User: The target is a type II toxin-antitoxin system RelE/ParE family toxin from Pseudomonadota.

Target sequence: MTDANPYKLRIPDELASFIRKLHPRIKKHVRYAFETILEDPYSGKALKDELEGLRTFRIKRYRVIYRINKKCSELEIVALGPRKNIYEDTFRIISK

Starting minibinder: MEILFTYKGRTIKAVGIEFVGIKSGKLYYDWQIYIDGDEDNPLYPFMTPSEMKDYMFKLIDKWQ

Here is the predicted structure of the unmutated complex.
Amino acid sequence: MTDANPYKLRIPDELASFIRKLHPRIKKHVRYAFETILEDPYSGKALKDELEGLRTFRIKRYRVIYRINKKCSELEIVALGPRKNIYEDTFRIISK
Amino acid sequence: MEILFTYKGRTIKAVGIEFVGIKSGKLYYDWQIYIDGDEDNPLYPFMTPSEMKDYMFKLIDKWQ
């Protein structure tokens, strides 16, 4: 039997700065995404192929890309941004 | 994290989600604020608890 610890959220410092500067309405949606992911880490859709191991949570035209680390009970926010560029941007981030 | 405090007759509840910065190890908090139960106040993402309280004090002072 395994006692589940609450997940800890981890975020790139630059992404935190970016979110701070978003329009208030977008910030509200982003907050909702974080609350939802924290309550149910599997609520986002699992990604495939070169992005396998990541999940995406939809917020209107934005996406929150994140990774679940079950072993450490951590949720790592990988990327956030508009739908049209987010998957290419994420691939660039994880390929470094 | 939930912080409840009063200032100049108003009750403020701040509900924060804690993040840890990947490189810095710095703590960040995404705050949802309620003043006298009203939740439509702007979000104050990534402020420390001290910064959030100072901002709320200044905001309420302007209402006077």

Expert: All structures and effects discussed here are computed predictions, without experimental confirmation.

User: How would binding shift if the binder took on F19K/I22D?

Expert: It would probably weaken sharply. In the parent, the best design so far, Phe19 rests against target Leu9, Ile11 and Phe34, while Ile22 touches target Arg10, Ile11, Pro12 and Glu76. The variant has no reliable placement, perhaps because a charged lysine suits Phe19's greasy patch poorly.

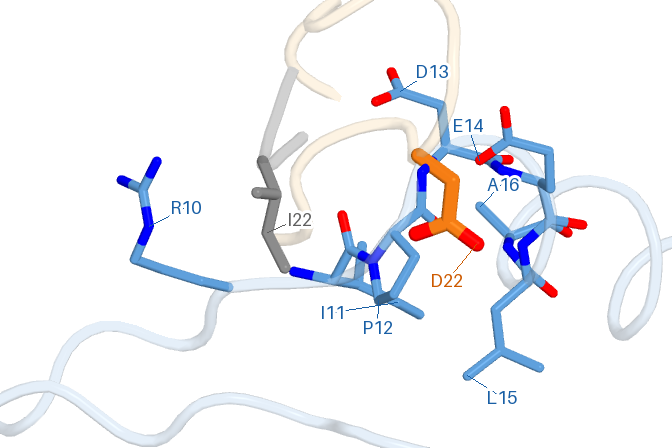
I22D overlaid on the parent's pose near target Arg10, Ile11 and Pro12, with old side chains gray, new ones orange and target residues blue. Here and below, any dashes link polar atoms that lie close in one sampled model; the text goes by what most predictions agree on, which may be fewer bonds.

User: Would you expect I22K/Q32D/F46V to destabilise the complex?

Expert: Yes, likely severely, and no dependable arrangement emerges. Besides replacing Ile22, it alters binder Gln32, which leans on target Arg31, and Phe46, which covers target Ile11, Ala16, Ile19 and Arg20. Valine may be too small to span that surface.

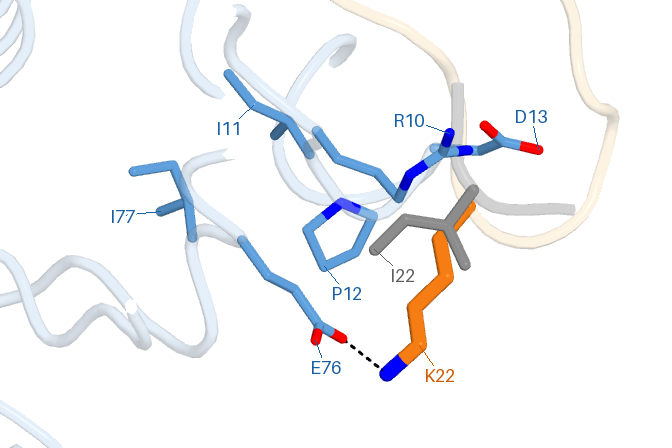
I22K beside target Arg10, Ile11, Pro12 and Glu76.

User: Suppose someone swapped in D30P/D40K. Would that be an upgrade for binding?

Expert: No, a large predicted downgrade, with the docking uncertain. Binder Asp30 forms a salt bridge and a backbone hydrogen bond with target Arg31. Proline cannot pair charges and may distort the strand. Binder Asp40 has no lasting target contact, though its charge reversal could also matter.

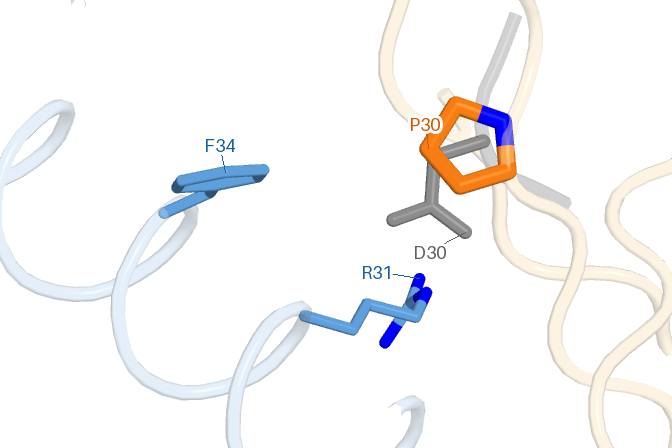
D30P beside target Arg31 and Phe34.

User: What would G21K/I22F do to binding?

Expert: It would likely weaken it greatly. Binder Gly21 only grazes the target, just before Ile22's backbone hydrogen bond to target Ile11. Two bulky replacements might crowd this pairing, though the modelled position is too uncertain to show it.

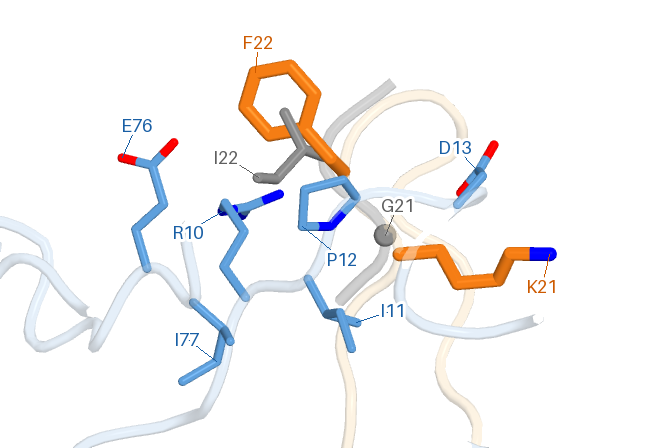
G21K/I22F near target Arg10, Ile11, Pro12 and Asp13.

User: Would F19K/F46I destabilise the complex?

Expert: Yes, probably badly, with no trustworthy binding mode left. Both binder rings contact target Ile11 in the parent. Lysine brings charge to a nonpolar surface, and isoleucine, though hydrophobic, lacks a broad flat face. Either could be responsible.

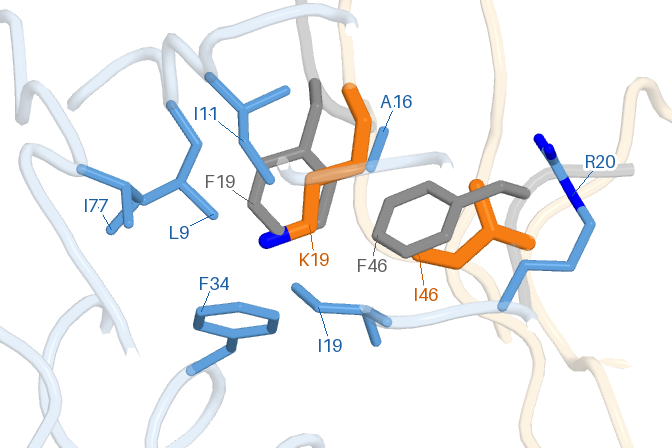
F19K/F46I overlaid on the parent's pose near target Leu9, Ile11, Ile19 and Phe34.

User: Is Y28K/P45M/F46H an upgrade?

Expert: No, it is predicted to be a steep downgrade, without a settled fit. Binder Tyr28 hydrogen-bonds to target Asp13 and touches Ala16, while binder Pro45 meets target Lys27. Lysine and histidine at 28 and 46 plausibly make poorer covers for the nonpolar surface around target Ala16.

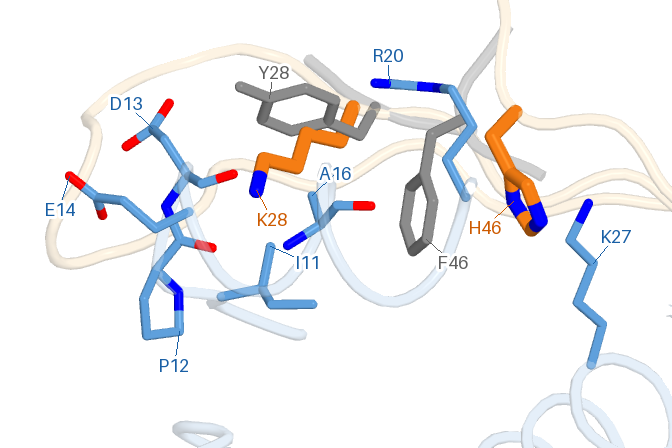
Y28K/F46H overlaid on the parent's pose near target Asp13, Ala16 and Arg20.

User: How would binding shift with G21S/I22K/F46Q?

Expert: It would probably drop substantially, and the variant cannot be positioned reliably. Glutamine replaces binder Phe46's hydrophobic ring with a polar amide, and binder Lys22 might repel target Arg10. Serine's own effect cannot be separated.

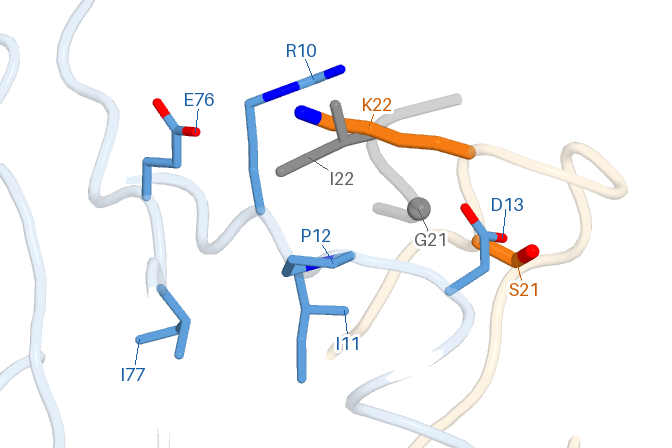
G21S/I22K overlaid on the parent's pose near target Arg10, Ile11 and Asp13.

User: Would you expect G16T/Y28F to destabilise the complex?

Expert: Yes, the complex is likely much less stable, its geometry unresolved. Phenylalanine lacks the hydroxyl that binder Tyr28 offers target Asp13. Binder Gly16 merely brushes target Arg31, but its strand may need glycine's compactness or flexibility.

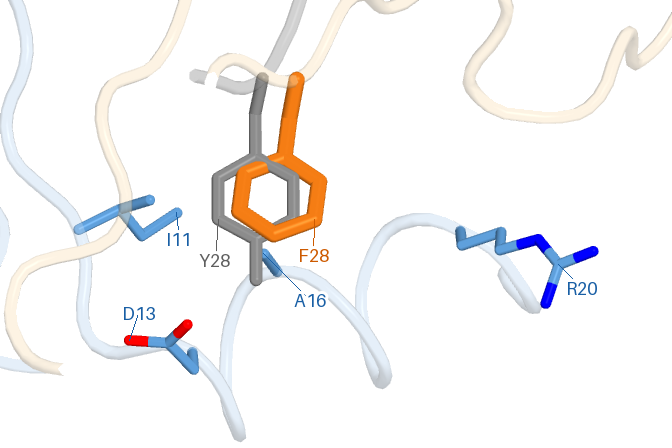
Y28F near target Ile11, Asp13, Ala16 and Arg20.

User: Would swapping in I17K/G21D improve binding?

Expert: No, a major downgrade is expected, with no convincing placement. Binder Ile17 lies against target Arg31 and Glu35. Lysine could pair with the glutamate but might repel the arginine, while binder Asp21 would bring negative charge near target Asp13.

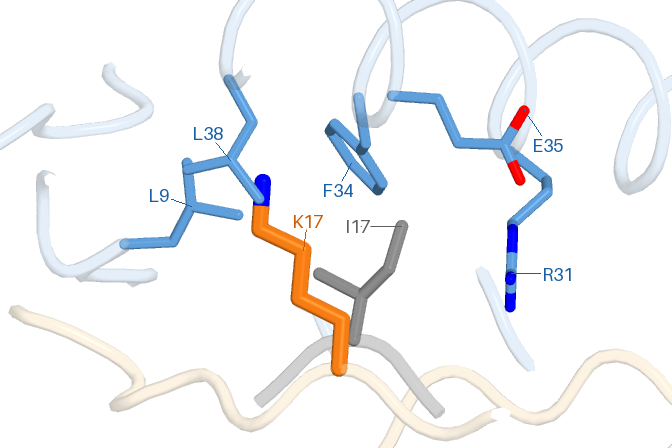
I17K overlaid on the parent's pose near target Arg31, Phe34 and Glu35.

User: How would binding shift if the binder took on G21A/I22V/L43Y?

Expert: It would probably strengthen greatly, and this variant becomes the parent. Binder Ala21 now packs against target Asp13. Val22 keeps the contacts with target Arg10, Ile11 and Pro12, including the backbone bond, but loses Glu76. Tyr43 gives up leucine's contacts with target Lys28 and Arg31.

Elsewhere, binder Asp30 gains target Phe34, Phe46 leaves target Ile11, and Tyr28 loses its hydrogen bond to target Asp13, so that bond appears dispensable here. Small side chains at 21 and 22 may seat the strand better, but no mutation is isolated, and the contacts do not fully explain the gain.

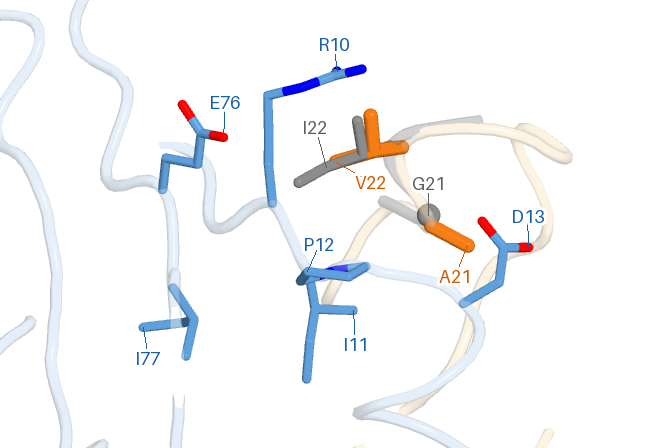
G21A/I22V beside target Arg10, Ile11, Pro12 and Asp13.

User: Would G16A/V22A/F46A destabilise the complex?

Expert: Yes, likely by a lot, leaving the docking in doubt. Alanine trims binder Val22 beside target Pro12 and removes Phe46's ring from target Ala16, Ile19 and Arg20, presumably sacrificing packing. It also adds bulk at binder Gly16.

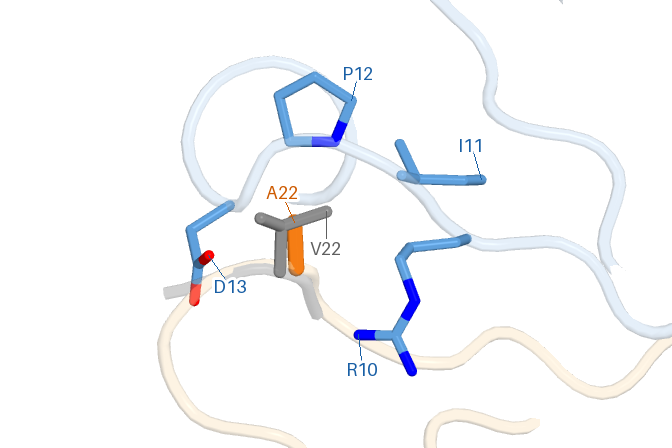
V22A near target Arg10, Ile11 and Pro12.

User: Suppose someone swapped in Y44F/F46Y. Is that an upgrade?

Expert: No, a large predicted downgrade with no reliable fit, although only hydroxyls change. Binder Tyr44 lies along target Lys27, Lys28 and Arg31, a polar setting that may favor its hydroxyl. Adding one to binder Phe46 might crowd the surface around target Ile19.

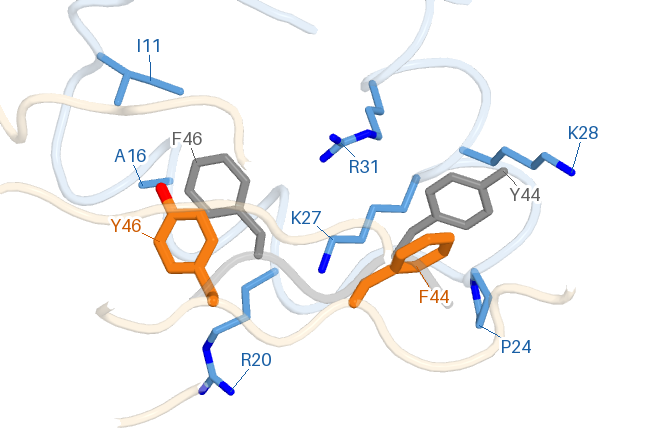
Y44F/F46Y near target Ala16, Arg20, Lys27, Lys28 and Arg31.

User: How would binding respond to V20A/K23V?

Expert: It would likely weaken sharply, with no clear bound arrangement. Binder Val20 bonds to target Leu9 and Ile11, and Lys23 to target Asp13, both through their backbones, so lost side-chain contacts do not explain it. Alanine may support the strand less well, or valine may strain the loop.

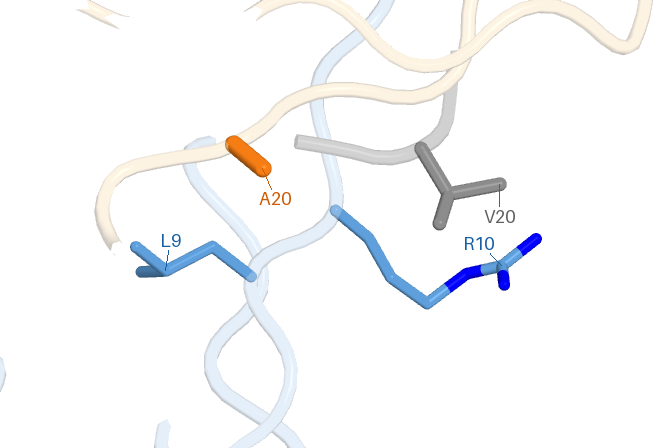
V20A overlaid on the parent's pose beside target Leu9 and Arg10.

User: Would you expect F19Y/V22K/K53L to destabilise the complex?

Expert: Yes, probably severely, and its geometry becomes uncertain. Binder Tyr19 would bring a hydroxyl to the nonpolar patch of target Leu9, Ile11 and Phe34, and Lys22 a positive charge near target Arg10. Either may hurt. Binder Lys53, in the helix, has no persistent target contact.

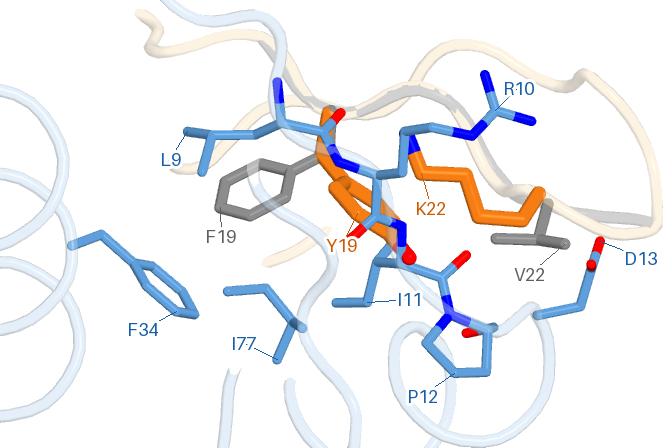
F19Y/V22K overlaid on the parent's pose near target Leu9, Arg10, Ile11 and Phe34.

User: Is I17M/K23A an upgrade?

Expert: No, a steep downgrade is predicted, without dependable docking. Binder Ile17 now meets target Arg31, Phe34 and Glu35, and flexible methionine may fit less snugly than branched isoleucine. Losing binder Lys23 also removes a positive charge near target Asp13.

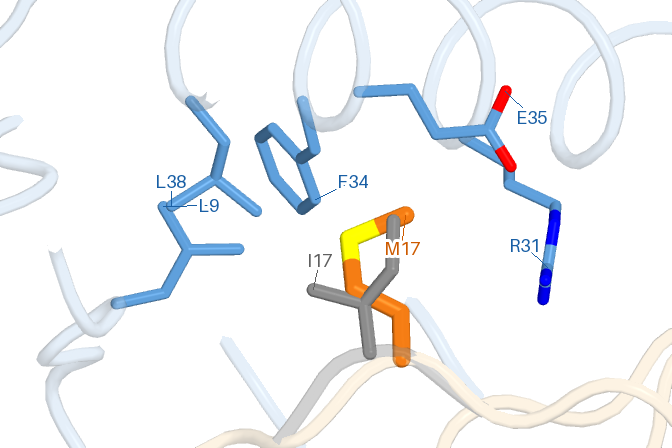
I17M beside target Arg31, Phe34 and Glu35.

User: How would binding shift with V22E/P45L?

Expert: It would probably strengthen, and both mutations are kept. Binder Glu22 retains the backbone bond to target Ile11 and packs against Ile11 and Pro12, but no longer Arg10. Binder Leu45, like proline, only skims target Lys27. Neither adds a contact that explains the gain, though leucine might suit its strand better than proline.

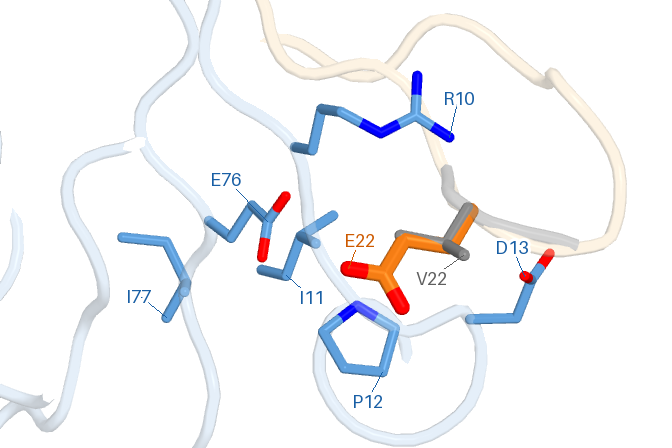
V22E beside target Arg10, Ile11 and Pro12.

User: Which design is best overall?

Expert: The one carrying G21A/I22E/L43Y/P45L relative to the start. It has a confidently modelled interface and is predicted to bind far better.

Final sequence: MEILFTYKGRTIKAVGIEFVAEKSGKLYYDWQIYIDGDEDNPYYLFMTPSEMKDYMFKLIDKWQ

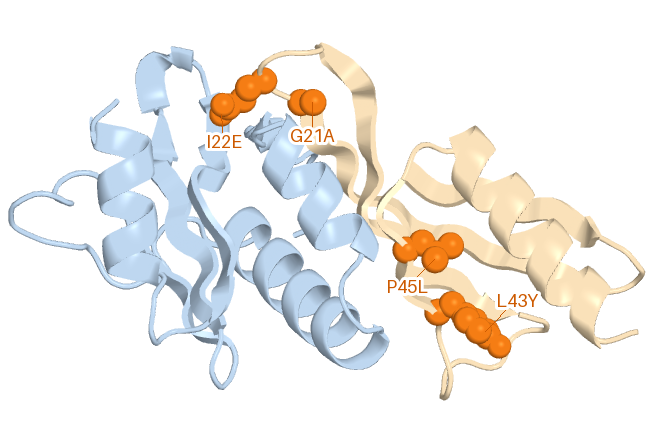
The final complex, with the target pale blue, the binder pale orange and side chains that differ from the start as orange spheres.

User: What does this target want from a binder?

Expert: The predictions favor backbone pairing from binder Val20 and Glu22 to target Leu9 and Ile11, followed by hydrogen bonds from binder Lys23 and Ser24 to target Asp13. Small alanine suits binder position 21, while 22 accommodates valine or glutamate.

They also favor hydrophobic cover: binder Ile17 and Phe19 around target Phe34, and binder Tyr28 and Phe46 around target Ala16. Binder Asp30 and Glu51 supply salt bridges to target Arg31 and Arg20, respectively, and binder Tyr44 lies along the target's basic patch.

They argue against replacing binder Phe19, Phe46, Ile17 or Gly16, putting lysine at 22, or putting proline at 30. Every variant combines mutations, so these individual preferences remain inferences.